# Designing a nanobody against a bacterial zinc-finger domain-containing protein

Our target is a bacterial zinc-finger domain-containing protein: MKLTKNKLKSMIRMIKMTLDQEIGCEDCYDQLHQFAEMELQNKSPEKALPRVKEHLERCGNCRQEYEALLEAIEASAELTE

Our starting nanobody, numbered sequentially along its chain, is: QVQLVESGGGLVQAGGSLRLSCAASGFSLRRYVAAWFRRAPGKEREFVAAISKSGDETFYTDSVKGRFTISRDHAKNTVSLQMNSLRPEDTAVYYCAAAFDVSYDEERYAYWGQGTRVTVSA

Here is the predicted structure of the unmutated complex.
């Protein structure tokens, strides 16, 4: 098996998760609403919740959930503004 | 389907201008930092320019400062790169990308376009 650039990057990410520097999908989901609310309020969630940001950069499933959540919150907010 | 699609590439003489455009579909680009990267033949992809979510801050690699202008249009869900005073060394495939925060590191960008080719002839 050749050690590719992509495989090396995957190994490094696993090490970062083991060192408690990164979160998984469950922890991301727990904070996703807060991340989305902050984004819609222009409060820089990427700086306040950097572990969530880093997970969303890597995880397409969580990103899809995040996009759906943003749309849902905006639809509710339009009814009250 | 979440998509970024670049357009506006082509062949231009040195000293000329081109305007690249990047349209997002399936998501609102205004919630992201938008950026342009480029890959010249035989080289790794490199950062060119980025624009903040609000459009208030722009960032450029040194070799394009004063010649390239990044802008965004929230209503059209697009980001653009106006390229003036083009040089042969600007020849590359230009990629549109989106991220949660500004970065020179391409690995920080969550969404990518397929690229548009720019060729600058002497």
């Amino acid at each position: 098996m050749k050690l590719t650039k992509n495989k090396l990057k995957s190994m490094i990410r696993m090490i970062k998760m083991t060192l408690d520097q990164e979160i998984g999908c469950e922890d991301c989901y727990d904070q996703l609403h807060q991340f989305a609310e902050m984004e819609l309020q222009n409060k820089s969630p990427e700086k306040a919740l950097p572990r969530v940001k880093e997970h969303l950069e890597r995880c397409g499933n969580c990103r899809q959930e995040y996009e759906a959540l943003l749309e849902a919150i905006e639809a509710s907010a339009e009814l009250t503004e | 389907q979440v998509q970024l699609v670049e357009s506006g590439g082509g062949l231009v003489q040195a000293g000329g201008s081109l305007r690249l455009s990047c349209a997002a579909s399936g998501f609102s680009l205004r919630r992201y930092v938008a950026a342009w990267f480029r890959r010249a033949p035989g080289k790794e992809r490199e950062f060119v320019a980025a624009i903040s979510k609000s459009g208030d801050e722009t960032f450029y690699t040194d070799s394009v400062k004063g010649r390239f202008t990044i802008s965004r249009d929230h209503a059209k869900n697009t980001v653009s790169l106006q390229m003036n005073s083009l040089r042969p060394e600007d020849t590359a495939v230009y990629y549109c990308a989106a991220a949660f925060d500004v970065s020179y590191d391409e690995e920080r960008y969550a969404y990518w376009g397929q690229g548009t080719r720019v060729t600058v002839s002497a």

Every structure and outcome here is a computed prediction, and none comes from a measurement.

## CDR1 and its partners in the other loops

We begin with Arg31Gly, in the nanobody's first binding loop, CDR1, and predicted binding is far weaker. Arg31 rests against the target's Glu39 and Leu70 and forms a salt bridge with its Glu74. With glycine, no reliable bound structure emerges, plausibly because there is no side chain left to cover this patch. The starting design remains our incumbent, the best design so far, on which each new candidate is built.

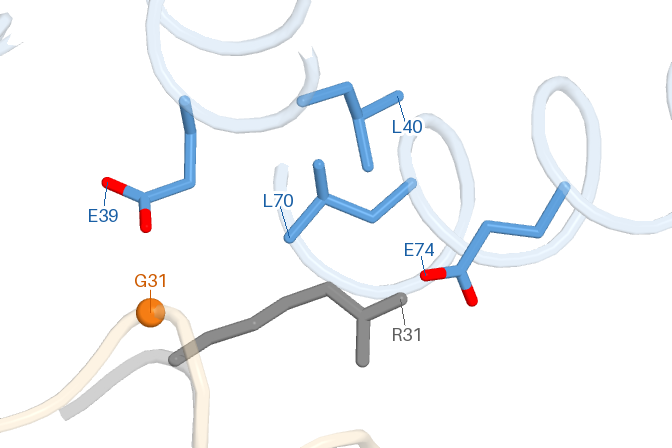
Arg31Gly, with the old side chain in gray, the new residue in orange, and the target's Glu39, Leu40, Leu70 and Glu74 in blue. In every panel, a dashed line is a polar contact in that particular model; the description keeps to bonds found in a majority of the models.

Next we pair Arg30Lys in CDR1 with Asp56Gly in CDR2, a combination expected to enhance affinity. Arg30 has a salt bridge to the target's Glu74, whereas Lys30 makes no lasting contact, and neither does position 56 before or after. The binder's Arg31 also loses touch with target Leu70. The contacts do not explain the gain, and we cannot credit either mutation alone. Both go forward in the new incumbent.

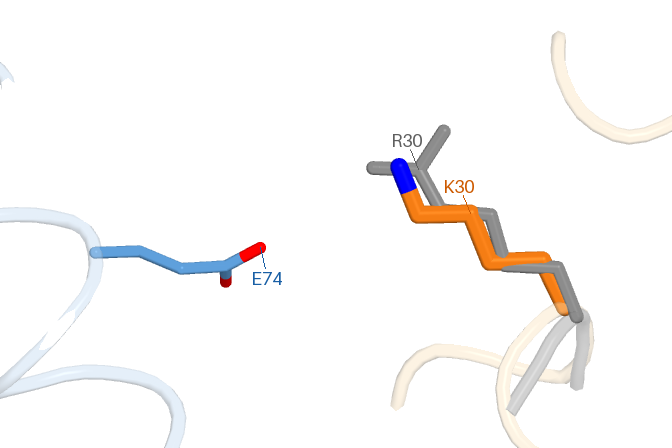
Arg30Lys, shown with the target's Glu74.

Now take Arg31Phe with Phe100Ile, in CDR3: predicted binding is weaker. Phe31 lies against the target's Leu40, Leu70 and Glu74, giving up arginine's salt bridge and its contact with Glu39. Phe100 nestles among the target's Phe35, Lys53, Leu56 and Tyr66, and the smaller isoleucine no longer reaches Tyr66. Elsewhere, the binder's Lys30 gains a salt bridge to target Glu74 and its Tyr111 a hydrogen bond to target Arg63, but these apparently fall short of compensating.

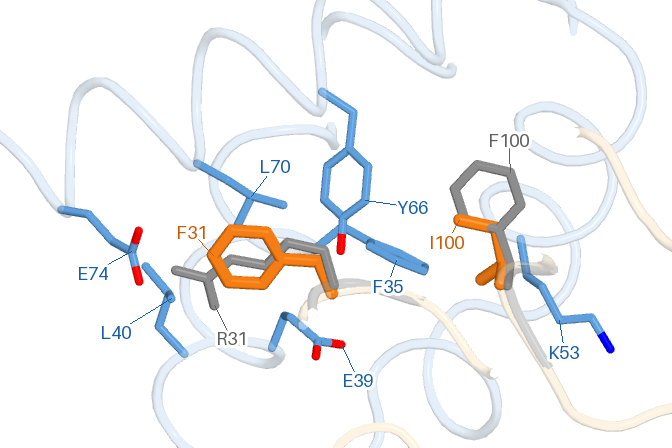
Phe100Ile and Arg31Phe near target Phe35, Tyr66, Leu70 and Glu74, with the old binder laid onto the new pose.

The candidate carrying Arg31Lys and Tyr111Arg is predicted to be severely damaging to binding. In the incumbent, Tyr111 of CDR3 leans on the target's Arg63 and hydrogen-bonds to its Glu67. The variant cannot be placed on the target with confidence. An arginine at 111 might be repelled by Arg63, and the shorter lysine at 31 might miss target Glu74, but we cannot separate the two effects.

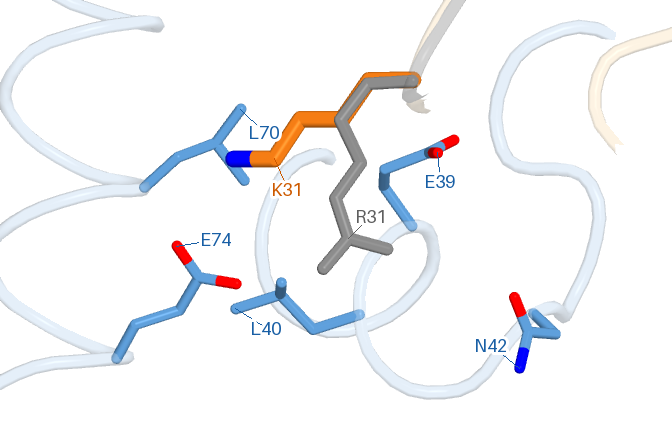
Arg31Lys near target Glu39, Leu70 and Glu74, with the variant laid onto the earlier design's pose.

Combining Phe27Arg in CDR1 with Tyr111Asn is expected to reduce affinity. Phe27 only grazes the target's Glu67, while Arg27 lies along Glu67, Ala68 and Glu71 and pairs its charge with Glu71. Other contacts appear too, including one between the binder's Gln1 and target Gln64. Asn111, however, hardly reaches target Arg63 and Glu67. Losing the tyrosine may outweigh the additions, so a fresh salt bridge is no guarantee of progress.

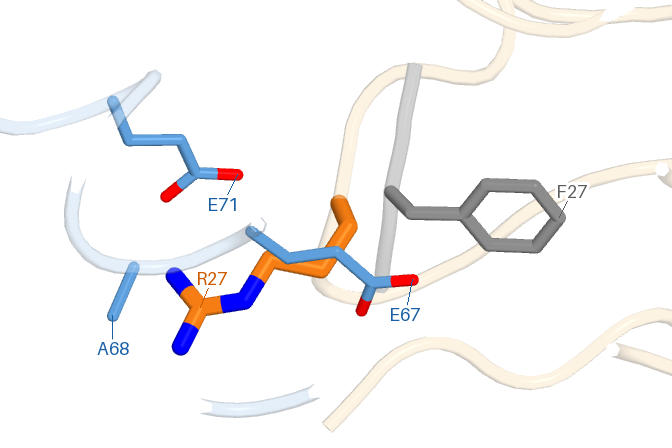
Phe27Arg beside the target's Glu67, Ala68 and Glu71.

What about Arg31Gln on its own? Predicted binding is much weaker. Where arginine spans the target's Glu39 and Glu74, glutamine leaves us without a trustworthy complex to inspect. It can donate hydrogen bonds, but it is shorter and uncharged. We can infer that simply being polar is not enough for a side chain facing this acidic patch.

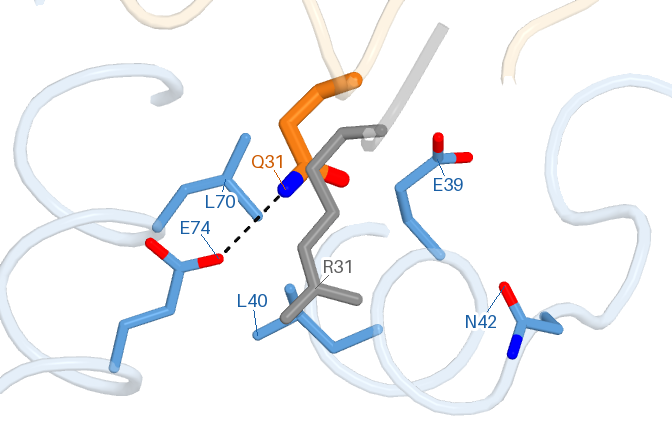
Arg31Gln among the target's Glu39, Leu40, Asn42, Leu70 and Glu74.

## CDR3, CDR1 and the charged helical surface

Within CDR3, Asp101Leu plus Tyr111Arg is expected to reduce affinity sharply. Asp101 sits against the target's Glu46, a like charge, but also forms a salt bridge with its Lys47. Leucine would remove the attraction along with the repulsion, while arginine again replaces the ring that rests on target Arg63. No convincing binding mode is found, and either mutation could be responsible.

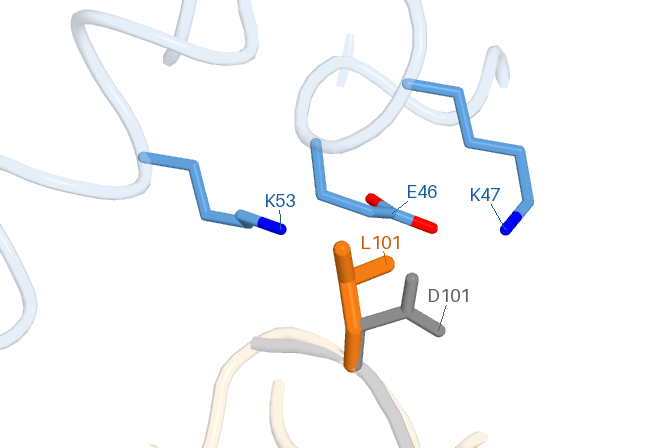
Asp101Leu near target Glu46, Lys47 and Lys53, with the variant superimposed on the earlier design's pose.

With Phe100Leu and Arg108Lys, both in CDR3, predicted binding is weaker. Leucine keeps the target's Phe35, Lys53 and Leu56 but, like isoleucine, loses Tyr66. Lys108 still touches target Glu57, yet lacks the salt bridge that arginine makes there. The binder's Arg31 does gain a salt bridge to target Glu39. Both mutations preserve the general chemistry of the side chain, which suggests that reach and shape matter at one or both sites.

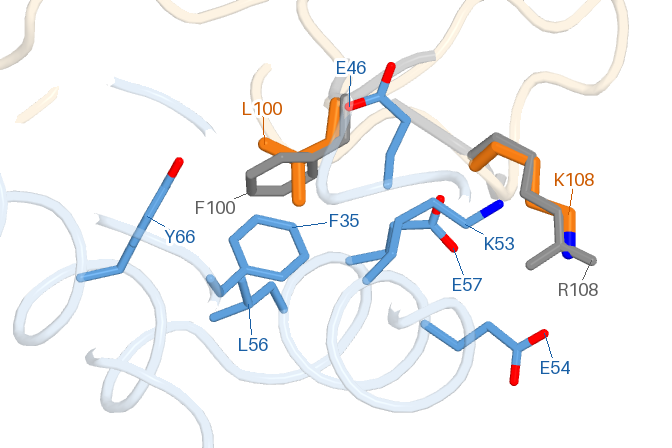
Phe100Leu and Arg108Lys with the target's Phe35, Lys53, Leu56, Glu57 and Tyr66.

Back in CDR1, the pair Arg31Lys and Tyr32Lys is predicted to be damaging. Lys31 stays against the target's Glu39 but drops the salt bridge to Glu74. Tyr32 both touches and hydrogen-bonds to target Glu67, and Lys32 trades that for a salt bridge. The binder's Val2, Ala110 and Tyr111 pick up some packing. Exposed charge pairs compete with water, so the new one may be worth less than the contacts surrendered.

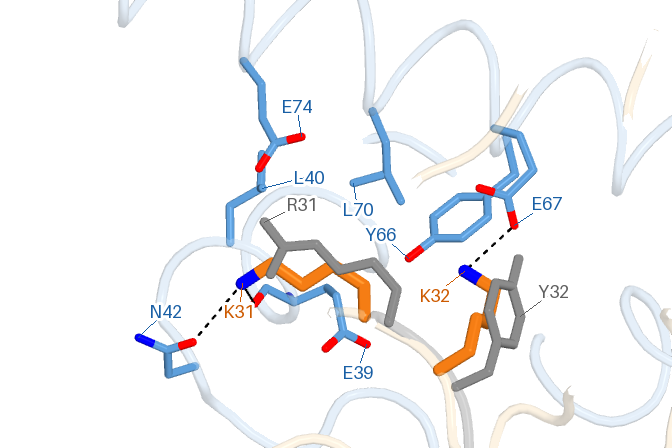
Arg31Lys and Tyr32Lys facing the target's Glu39, Glu67, Leu70 and Glu74.

Our next candidate puts Asp101Tyr and Glu107Leu into CDR3, and its predicted binding is far weaker. In the incumbent, Asp101 pairs with the target's Lys47 and Glu107 rests against its Lys9. The variant has no dependable docked arrangement. Removing acidic groups that face lysines is a reasonable explanation, although the bulk of the tyrosine could also contribute.

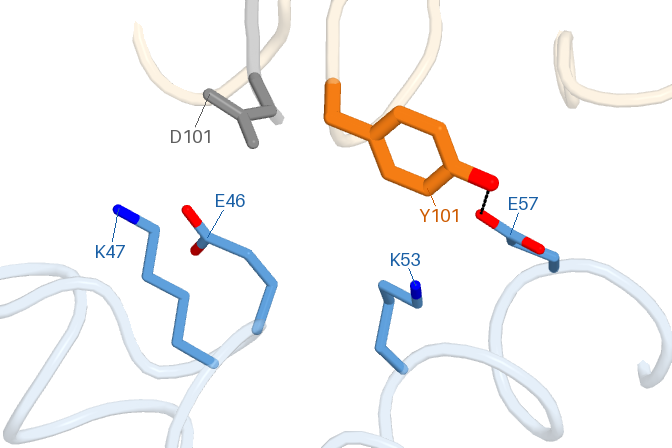
Asp101Tyr alongside the target's Glu46, Lys47, Lys53 and Glu57.

Arg31Lys together with Phe100Met is expected to reduce affinity greatly. Arg31's link to target Glu74 and Phe100's fit against target Phe35, Leu56 and Tyr66 are at stake together, and the resulting structure is too uncertain to read. Methionine is hydrophobic, but its flexible chain may be a poor substitute for a flat ring. Lysine at 31 has now featured in three losing candidates, though never alone.

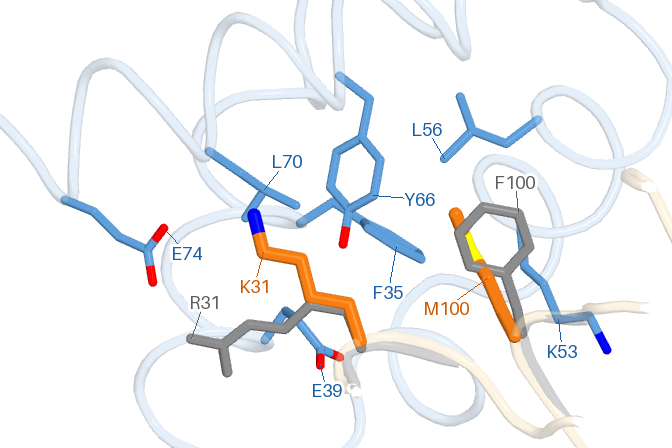
Phe100Met and Arg31Lys near target Phe35, Glu39, Tyr66 and Glu74, with the variant laid onto the earlier design's pose.

The single mutation Arg31His is predicted to be advantageous. Histidine gives up the salt bridge to the target's Glu74, but hydrogen-bonds to Glu39 and sits against both Glu39 and Leu70. Meanwhile the binder's Lys30 takes over the pairing with Glu74, and its Phe100 gains contact with target Arg63, although its Arg108 comes near the like charge of target Lys53.

Why might histidine suit a site where glutamine does not? A compact ring may supply packing and a well-placed hydrogen bond together, leaving the charge pairing to its neighbour. His31 joins Lys30 and Gly56 in the incumbent.

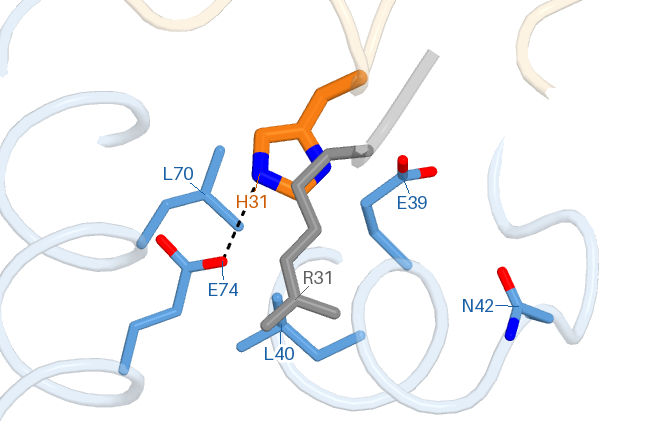
Arg31His among the target's Glu39, Leu40, Asn42, Leu70 and Glu74.

## CDR2 and the patch around CDR3

Now we combine Lys53Ser, in the binder's CDR2, with Phe100Leu, and predicted binding is much weaker. The binder's Lys53 forms salt bridges with the target's Glu39 and Glu46, whereas serine merely brushes Glu39. Leu100 keeps the target's own Lys53 and Leu56 but loses Phe35, Arg63 and Tyr66. Charge pairing and hydrophobic packing erode together, which probably accounts for the size of the drop.

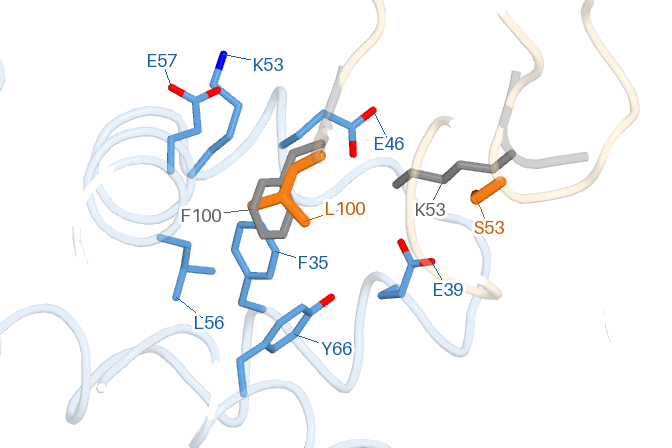
Phe100Leu and Lys53Ser with the target's Phe35, Glu39, Glu46, Leu56 and Tyr66.

Making the adjacent mutations Phe100Tyr and Asp101Tyr is predicted to be highly damaging. Phe100 occupies a largely hydrophobic patch, where an added hydroxyl may lack room or a partner. Tyrosine at 101 cannot reproduce the salt bridge to target Lys47. These remain inferences, because the candidate yields no credible complex.

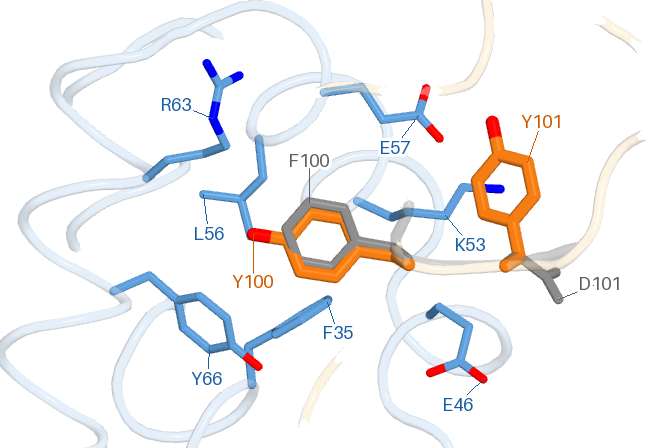
Phe100Tyr and Asp101Tyr near target Phe35, Glu46, Leu56 and Tyr66, with the variant overlaid on the earlier design's pose.

For Phe100Arg with Arg108Glu, we expect a steep reduction in affinity. The first mutation puts a charge where a ring meets the target's Phe35 and Leu56. The second turns the salt-bridge partner of target Glu57 into a like charge. Glutamate might welcome the nearby target Lys53, but we see no sign of rescue, as the nanobody has no well-defined placement.

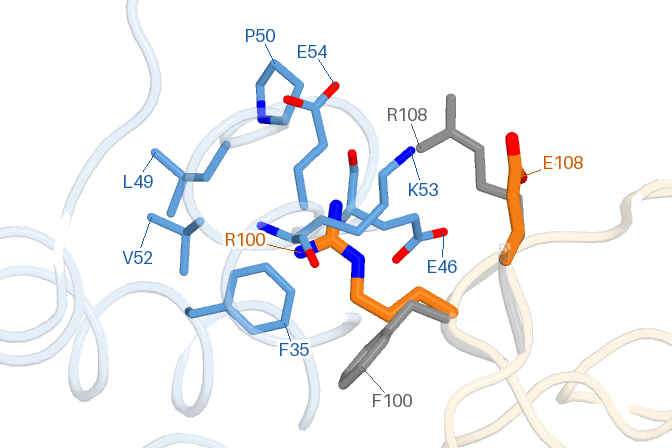
Phe100Arg and Arg108Glu near target Phe35, Glu46, Lys53 and Glu54, with the variant laid onto the earlier design's pose.

With Asp101Gly alone, predicted binding is weaker. Glycine holds no stable contact with the target, so the salt bridge to Lys47 disappears along with the close approach to Glu46. Here we have position 101 in isolation, and the aspartate appears useful on balance despite its acidic neighbour. Glycine may also loosen the loop.

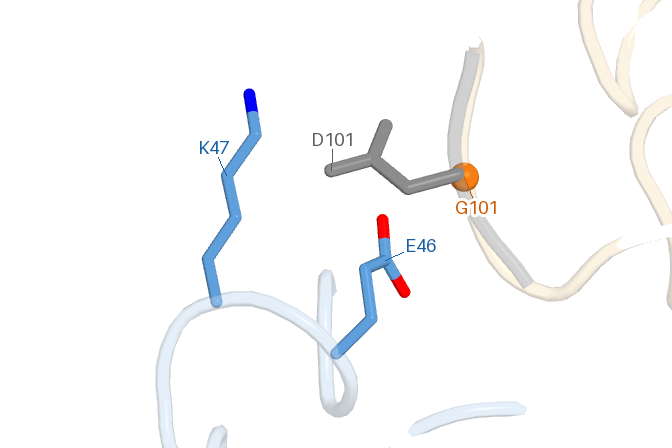
Asp101Gly beside the target's Glu46 and Lys47.

## The flanks of CDR1 and CDR3

Consider Ser28Ala in CDR1 with Ala110Val in CDR3, a pairing expected to enhance affinity. Ser28 only skims the target's Glu67, and Ala28 has no persistent contact. Ala110 touches target Arg63, and the larger valine reaches Glu57 as well. The binder's Tyr111 gains a hydrogen bond to Arg63, while its Phe27 and Tyr32 lose packing against Glu67. A snugger fit around Arg63 is a plausible cause, though neither mutation is tested alone. Both enter the incumbent.

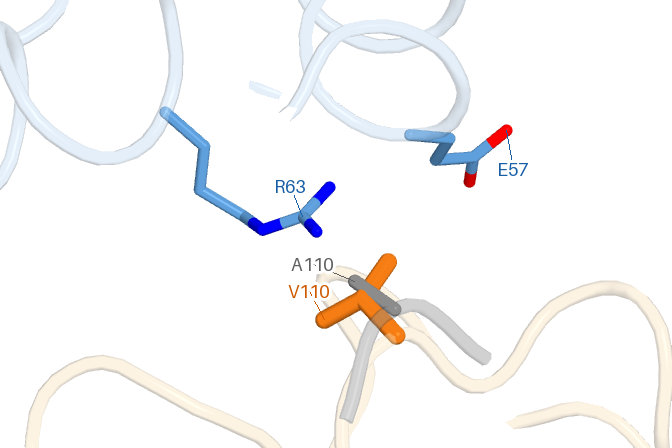
Ala110Val with the target's Glu57 and Arg63.

## The whole interface

That incumbent is our best design overall. It carries Ser28Ala, Arg30Lys, Arg31His, Asp56Gly and Ala110Val, and its predicted binding is far stronger than that of the starting nanobody, although confidence in the modelled interface is only moderate.

Its sequence is: QVQLVESGGGLVQAGGSLRLSCAASGFALKHYVAAWFRRAPGKEREFVAAISKSGGETFYTDSVKGRFTISRDHAKNTVSLQMNSLRPEDTAVYYCAAAFDVSYDEERYVYWGQGTRVTVSA

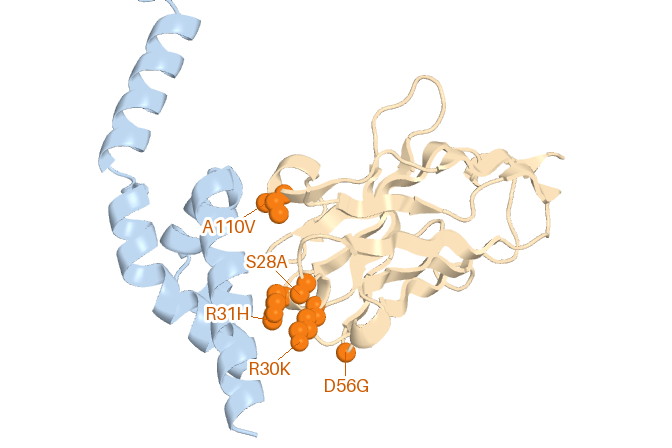
The whole final complex, with the target in pale blue, the binder in pale orange, and side chains that differ from the start as orange spheres.

So what does this target want from a binder? The predictions favor phenylalanine at binder position 100, set against the target's Phe35, Leu56 and Tyr66. Every candidate replacing it fares worse, though each also carries a second mutation. At 31 they favor histidine, meeting target Glu39 and Leu70, ahead of arginine and far ahead of glycine or glutamine.

Around these, the favored design matches charges: binder Lys30 with target Glu74, binder Lys53 with target Glu39 and Glu46, binder Asp101 with target Lys47, and binder Arg108 with target Glu57. Its tyrosines at 32 and 111 hydrogen-bond to target Glu67, and a small branched side chain at 110 joins Tyr111 against target Arg63. The predictions argue against stripping or reversing those charges, and against trading the aromatic rings for flexible charged side chains, even when a new salt bridge is on offer.